Scientist: The target is a DNA-binding transcriptional regulator from Robiginitomaculaceae, possibly just one domain of it: MTDISLNELCDALSRIDETEAMRSVLIDLCTPAELRVLSERWRVAQMLAEGEKSYREISAETGVSTTTIGRVSRFLKDEPHGGYRLLLDARALETKI
The starting nanobody, numbered sequentially rather than by an antibody scheme, is: QVQLVETGGGLVQAGGSLRLSCVASGGSISDYNMGWFRQAPGKERDFVAGILKRLDSTYYQDSVKGRFTISRDNAKNTVYLQMNSLKPEDTAVYYCKAFKRDKKNLGKIYEVWGRGTLVTVSS

Modelled complex:
Amino acid sequence: MTDISLNELCDALSRIDETEAMRSVLIDLCTPAELRVLSERWRVAQMLAEGEKSYREISAETGVSTTTIGRVSRFLKDEPHGGYRLLLDARALETKI
Amino acid sequence: QVQLVETGGGLVQAGGSLRLSCVASGGSISDYNMGWFRQAPGKERDFVAGILKRLDSTYYQDSVKGRFTISRDNAKNTVYLQMNSLKPEDTAVYYCKAFKRDKKNLGKIYEVWGRGTLVTVSS
Repeated sequence: MTDISLNELCDALSRIDETEAMRSVLIDLCTPAELRVLSERWRVAQMLAEGEKSYREISAETGVSTTTIGRVSRFLKDEPHGGYRLLLDARALETKI
Repeated sequence: QVQLVETGGGLVQAGGSLRLSCVASGGSISDYNMGWFRQAPGKERDFVAGILKRLDSTYYQDSVKGRFTISRDNAKNTVYLQMNSLKPEDTAVYYCKAFKRDKKNLGKIYEVWGRGTLVTVSS
């Protein structure tokens, strides 16, 4: 995937600000297997950010391998691109606690 | 650690504008995600606007989009909320919030609130 091609996709997606519209776009862009993997990674990232469960507990609850959970955890902690942190912090912005 | 003080509140006519300031001390705002919340009488404290540390990405409650603008000035250690086209429904105490996640324990959030500044919008 070239930088130009990825940037064009990102530009298109960034104009979507409604959940149902985003759902429609993702369903069209992705296979069902790709959607499942993306959804699993996001769920794992959220569970890791809660800080309450071990990799084994998360794996038992989600069906996701501990290898995949470890990879998500490394991306969260090392922030090679910062994408998970961006999404988690955006959600946390709105929390009034 | 960091301490936040809001200023700029007051009484304003509907359609008017105010700029709120949140001045930080005891730490740099460049290390924090920053936000504005508001609490109307008898209501819960609600999100208004936020600006993330990463990329200065901004987020707004739907009811204020296009009218309010959040910004940060790291040199002055200050976060602003420019409020235009104010409505009586915007009447509330406005609070500044700063938070960051622990590097090792991502479930641990360090957050700080300011004391608030009252905004009253009369019809």

Colleague: Every structure and effect here comes from a model's prediction of the interface, not from measurement.

Scientist: What does Ile51→Val + Leu52→Pro do in the binder's CDR2?

Colleague: Predicted affinity falls sharply, and the model finds no reliable pose. Ile51 only grazes the target's Leu93, but Leu52 lies against Leu86, Asp89, Ala90 and Leu93 on a target helix. Proline probably gives up that hydrophobic cover and may distort the loop, though the two replacements can't be separated.

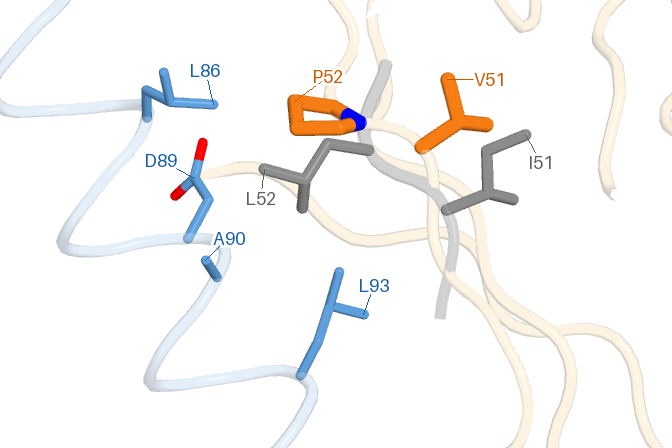
Leu52→Pro and Ile51→Val near target Leu86, Asp89, Ala90 and Leu93, with old side chains gray, new ones orange and target residues blue. These views use one predicted model apiece and draw its polar contacts as dashes; the discussion ignores those that don't recur across predictions.

Scientist: And Ile51→Pro + Tyr59→Leu in CDR2, with Asp102→Gly in CDR3?

Colleague: That is a far poorer predicted binder, again without a dependable pose. In the reference, our best design so far, Tyr59 rests on target Ala90 and Leu93, while Asp102 brushes Arg85. Losing the aromatic ring could matter, as could the backbone effects of proline and glycine.

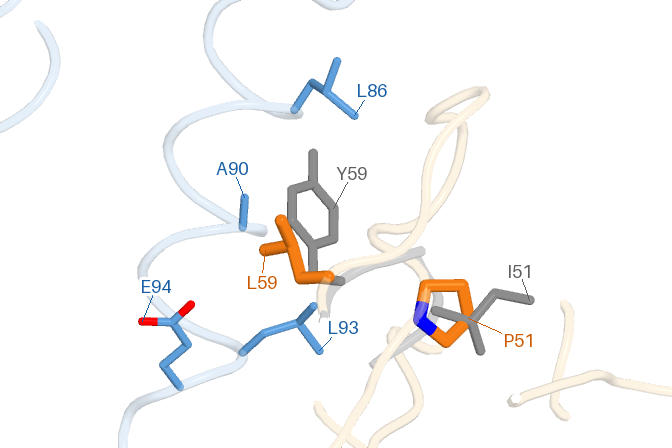
Tyr59→Leu and Ile51→Pro, overlaid on the reference pose, near target Ala90, Leu93 and Glu94.

Scientist: What about Lys103→Glu + Leu106→Pro + Gly107→Ala, all in CDR3?

Colleague: It scores above the reference and takes its place. Lys103 hardly touched target Lys77 and Arg85; now Glu103 and Asp102 both hydrogen-bond to Arg85 through their backbones. Pro106 keeps leucine's contact with target Leu76 and trades Ala49 for Lys77, while Ala107 packs against Ala49 in place of glycine's backbone bond. Binder Lys97 also gains a bond to Ala92's backbone. A stiffer loop with less charge repulsion is a plausible explanation.

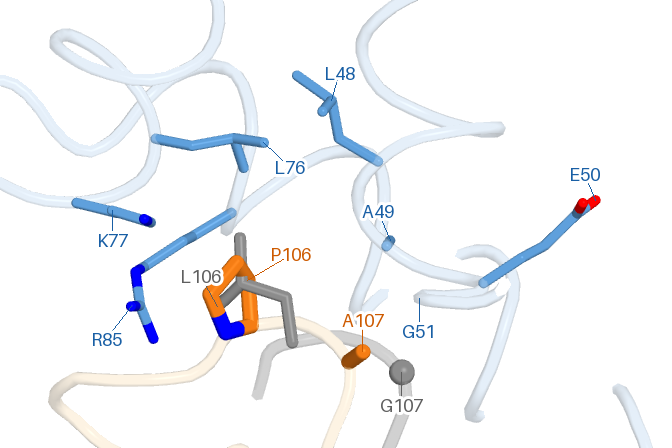
Leu106→Pro and Gly107→Ala near target Ala49, Leu76, Lys77 and Arg85.

Scientist: Staying in CDR3, how does Phe99→Arg + Asp102→Glu fare?

Colleague: It is expected to be a much weaker binder, and its placement is uncertain. Phe99 covers target Asp89, Ala92 and Leu93, a largely nonpolar spot that may tolerate arginine's charge badly. The longer Glu102 might also disturb the backbone bond to Arg85.

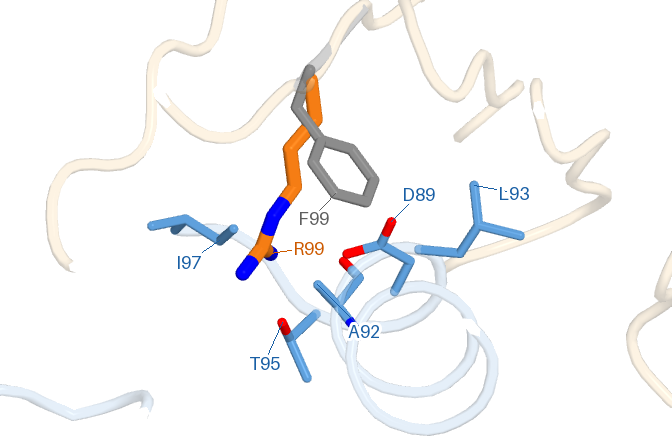
Phe99→Arg, overlaid on the reference pose, near target Asp89, Ala92 and Leu93.

Scientist: Take Gly35→Leu + Leu52→Lys + Lys97→Asp, one in each CDR.

Colleague: Predicted affinity drops steeply. Leu35 reaches target Leu93 and Lys96, where glycine had no steady contact, and Asp97 forms a salt bridge with Lys96. But the bonds from Lys97 to the backbone of Ala92 and Thr95 disappear, Lys52 only skims Leu93, and binder Asn33 and Phe37 lose packing. The new contacts apparently can't make up for those losses.

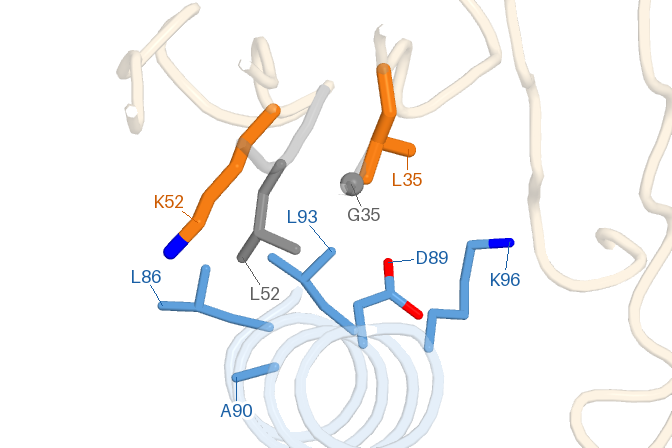
Leu52→Lys and Gly35→Leu near target Leu86, Ala90, Leu93 and Lys96.

Scientist: What happens with Lys97→Leu + Ile109→Val in CDR3?

Colleague: It scores level with the reference, which stays. Leu97 can't make lysine's side-chain hydrogen bonds and only brushes target Leu93 and Ile97, while position 109 has no steady contact either way. Binder Phe37 and Tyr59 also lose some packing. The contacts don't explain the tie, but it suggests lysine's bonds are dispensable here.

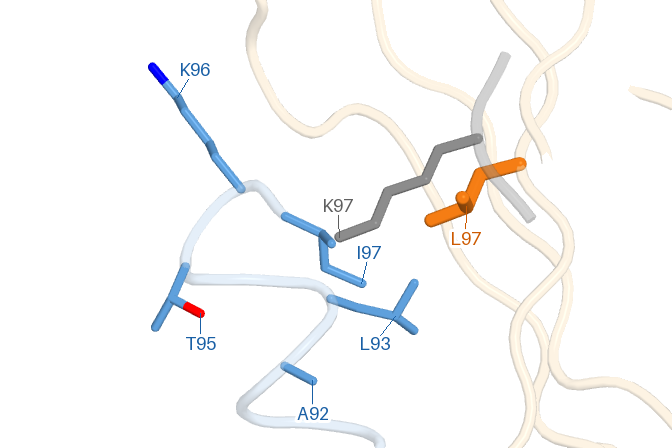
Lys97→Leu near target Ala92, Leu93, Thr95 and Ile97.

Scientist: And Ile51→Met + Leu52→Met in CDR2, plus Glu103→Ile?

Colleague: That scores far below the reference. Met51 remains marginal, and Met52 keeps target Leu86, Asp89 and Ala90 but loses Leu93. Binder Asn33 and Phe37 shed packing too. Ile103 retains the backbone bond to Arg85, though without a complementary charge. Either that charge or leucine's branched shape could be what is missing.

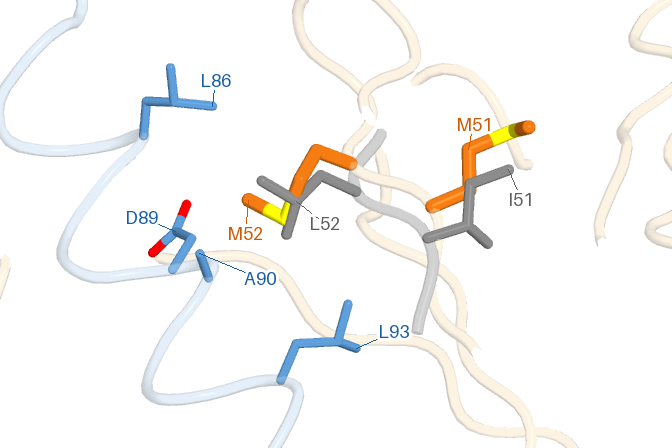
Leu52→Met and Ile51→Met near target Leu86, Asp89, Ala90 and Leu93.

Scientist: How about Gly50→Gln + Leu52→Lys in CDR2?

Colleague: It is a much poorer predicted binder, with no trustworthy pose. Gly50 sits just within reach of target Leu93, so glutamine may crowd the site, while lysine puts a charge where Leu52 met the helix's nonpolar face.

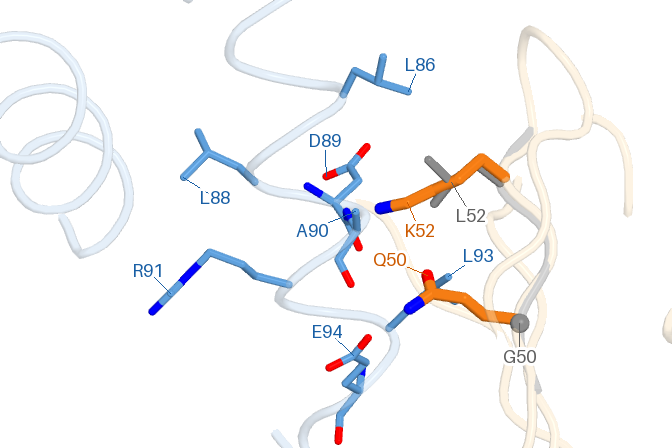
Leu52→Lys and Gly50→Gln, overlaid on the reference pose, near target Leu86, Ala90 and Leu93.

Scientist: What comes of Gly35→Met + Leu52→Val + Phe99→Tyr, across the three CDRs?

Colleague: Predicted affinity falls a long way. Met35 adds a contact with target Leu93, but the shorter Val52 loses Asp89 and Ala90, and Tyr99 keeps only Ala92 from phenylalanine's patch. Binder Phe37 slips off Glu94 and Thr95, and Lys97 loses its bond to Ala92. Bulk at 35 may be pushing the helix out of position, though this step doesn't isolate it.

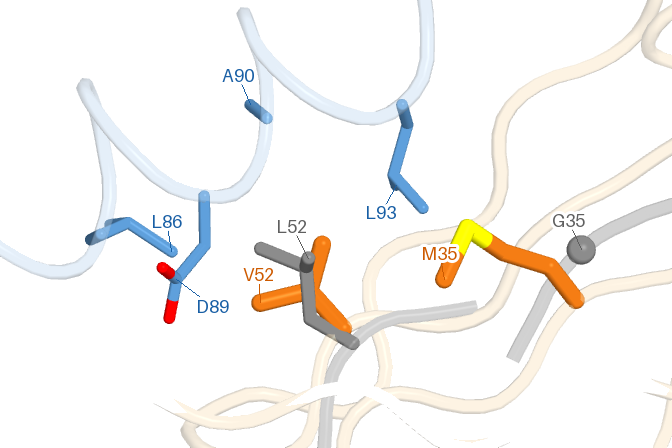
Leu52→Val and Gly35→Met near target Leu86, Asp89, Ala90 and Leu93.

Scientist: And Gly50→Asn + Arg54→Ser in CDR2?

Colleague: We'd expect a far weaker binder, and no convincing pose emerges. Arg54 reaches a target loop, bonding to His81's backbone and touching Gly82. Serine is probably too short for that, and asparagine adds polar bulk near target Leu93.

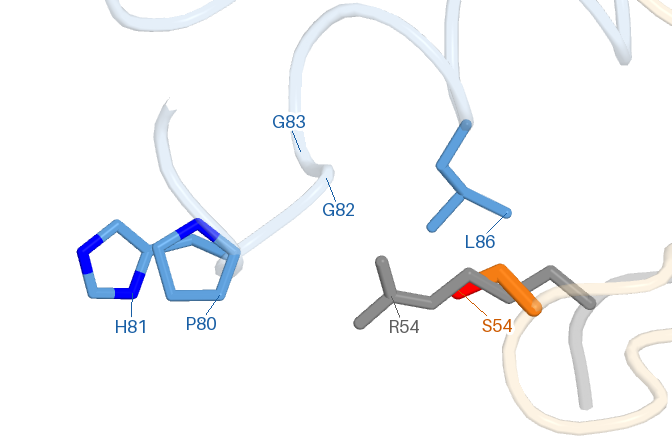
Arg54→Ser near target Pro80, His81, Gly82 and Leu86.

Scientist: What about Leu55→Tyr in CDR2 with Phe99→Leu in CDR3?

Colleague: This is a better predicted binder and becomes the reference. Tyr55 lightly touches target His81 and Leu86, where leucine had no steady contact. Leu99 keeps Ala92 and Leu93 but releases Asp89. Packing on target Leu93 shifts from binder Phe47 and Leu52 to Asn33 and Lys97, which also bonds to its backbone, and Leu52 leaves Asp89. The smaller side chain at 99 may let the helix settle better, but the tyrosine could contribute too.

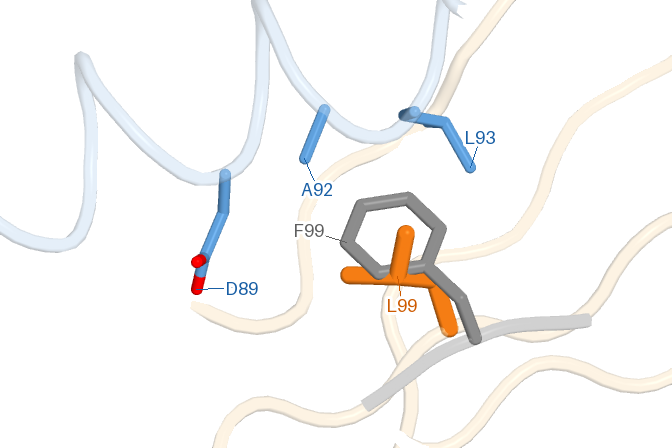
Phe99→Leu near target Asp89, Ala92 and Leu93.

Scientist: How does Ile51→Phe + Arg54→Tyr + Lys97→Met compare?

Colleague: It scores below the new reference. Phe51 loses the faint touch on target Leu93, and Tyr54 packs on Arg85 and Leu86 instead of Gly82 and Leu86. Met97 keeps the Leu93 packing but none of the bonds to the target backbone. Binder Tyr55 gains a bond to His81, while Phe37 loses Glu94 and Thr95. Since leucine was tolerated at 97, the CDR2 replacements may share the cost.

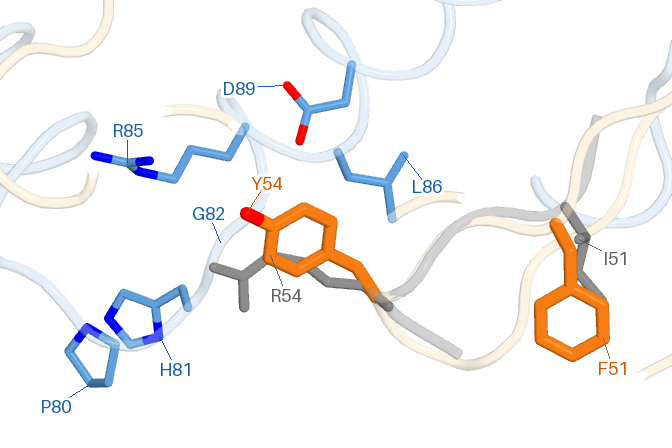
Arg54→Tyr and Ile51→Phe near target Gly82, Arg85 and Leu86.

Scientist: And Arg54→Ile in CDR2 with Pro106→Ser in CDR3?

Colleague: Predicted affinity falls. Ile54 preserves the packing on target Gly82 and Leu86, whereas Ser106 holds Leu76 but loses Lys77. Proline's ring and rigidity may be missed, and so may arginine's long polar reach.

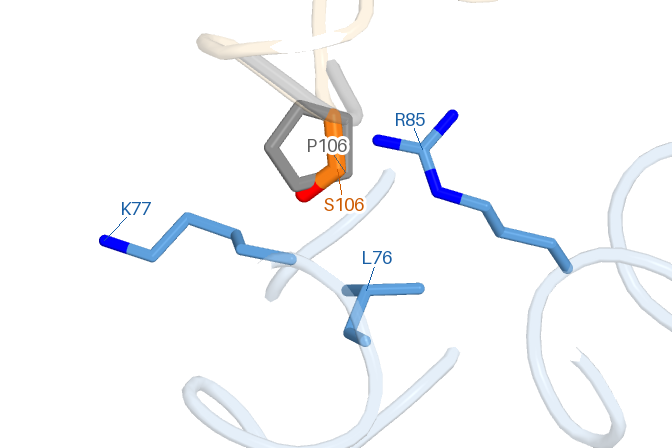
Pro106→Ser near target Leu76, Lys77 and Arg85.

Scientist: What does Ser28→Thr in CDR1 do together with Glu103→Lys?

Colleague: It is expected to bind much more weakly, with no secure pose. Ser28 has no steady target contact, which points suspicion at 103, where a positive charge returns beside target Arg85. Repulsion is plausible, though the starting design did dock with lysine there.

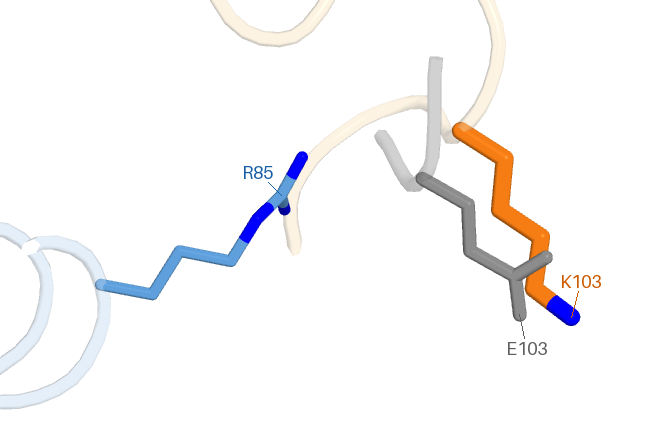
Glu103→Lys, overlaid on the reference pose, near target Arg85.

Scientist: How about Ser57→Leu in CDR2 and Glu111→Val in CDR3?

Colleague: Predicted affinity rises, making this the reference. Leu57 only grazes target Leu86, as serine did, and Val111 keeps a light touch on target Ile97 while leaving Thr95. The gains lie elsewhere: binder Arg54 bonds to the backbone of Pro80 and His81, and Tyr55 packs on Leu86. Nonpolar side chains may suit these edges, but their own contacts explain little.

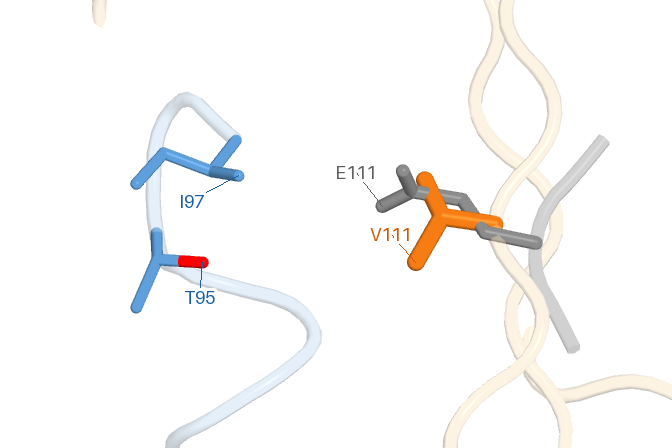
Glu111→Val near target Thr95 and Ile97.

Scientist: And Asp56→Gly + Thr58→Ile in CDR2?

Colleague: Predicted affinity is essentially unchanged, so the reference stands. Neither position steadily contacts the target, before or after. Binder Arg54 swaps its bond to Pro80 for one to Gly82, and Leu57 settles on Leu86, while Tyr59 loses its bond to Ala90 and its packing on Glu94. These shifts seem to cancel.

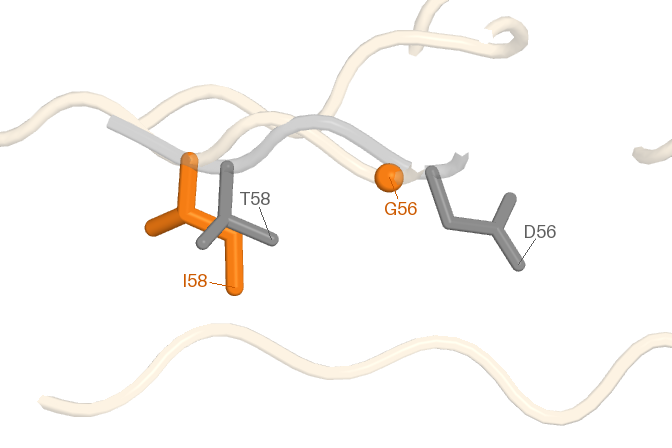
Asp56→Gly and Thr58→Ile, with no target residue close enough to draw.

Scientist: Which design comes out best overall?

Colleague: The one carrying Leu55→Tyr + Ser57→Leu + Phe99→Leu + Lys103→Glu + Leu106→Pro + Gly107→Ala + Glu111→Val. It is a far better predicted binder than the start, with a confidently modelled interface: QVQLVETGGGLVQAGGSLRLSCVASGGSISDYNMGWFRQAPGKERDFVAGILKRYDLTYYQDSVKGRFTISRDNAKNTVYLQMNSLKPEDTAVYYCKALKRDEKNPAKIYVVWGRGTLVTVSS

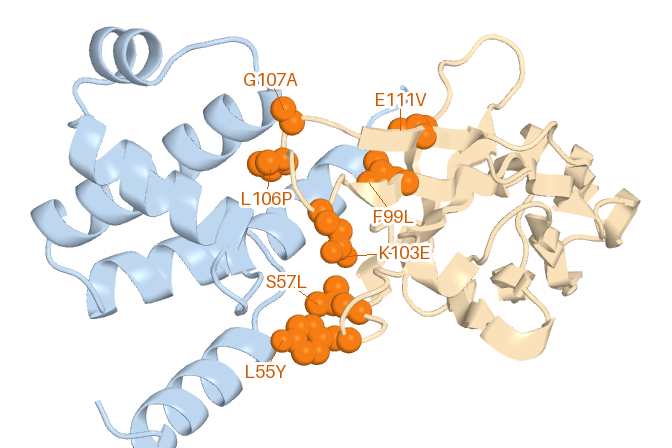
The whole final complex, with the target pale blue, the binder pale orange and side chains that differ from the start as orange spheres.

Scientist: So what does this target want from a binder?

Colleague: The predictions favor nonpolar cover for its helix around Leu86, Ala90, Ala92 and Leu93, supplied by binder Leu52, Tyr55, Tyr59 and Leu99. Polar partners surround that patch. Asn33 and Arg101 engage target Asp89, Arg54 reaches the backbone of Pro80 and His81, and the backbones of Asp102 and Glu103 hold Arg85, with an acidic side chain apparently preferred at 103.

Compact Pro106 and Ala107 fit against target Leu76, Lys77 and Ala49. In the framework, Phe37, Phe47 and Trp113 pack along the target's last residues, and Glu44 pairs with Lys96. Binder Lys97 bonds to the backbone there, although leucine is tolerated.

The predictions argue against enlarging Gly35 or Gly50, replacing Ile51, Leu52 or Arg54, and putting a positive charge at 99 or 103. Every step combines replacements, so these preferences are inferred rather than established one position at a time.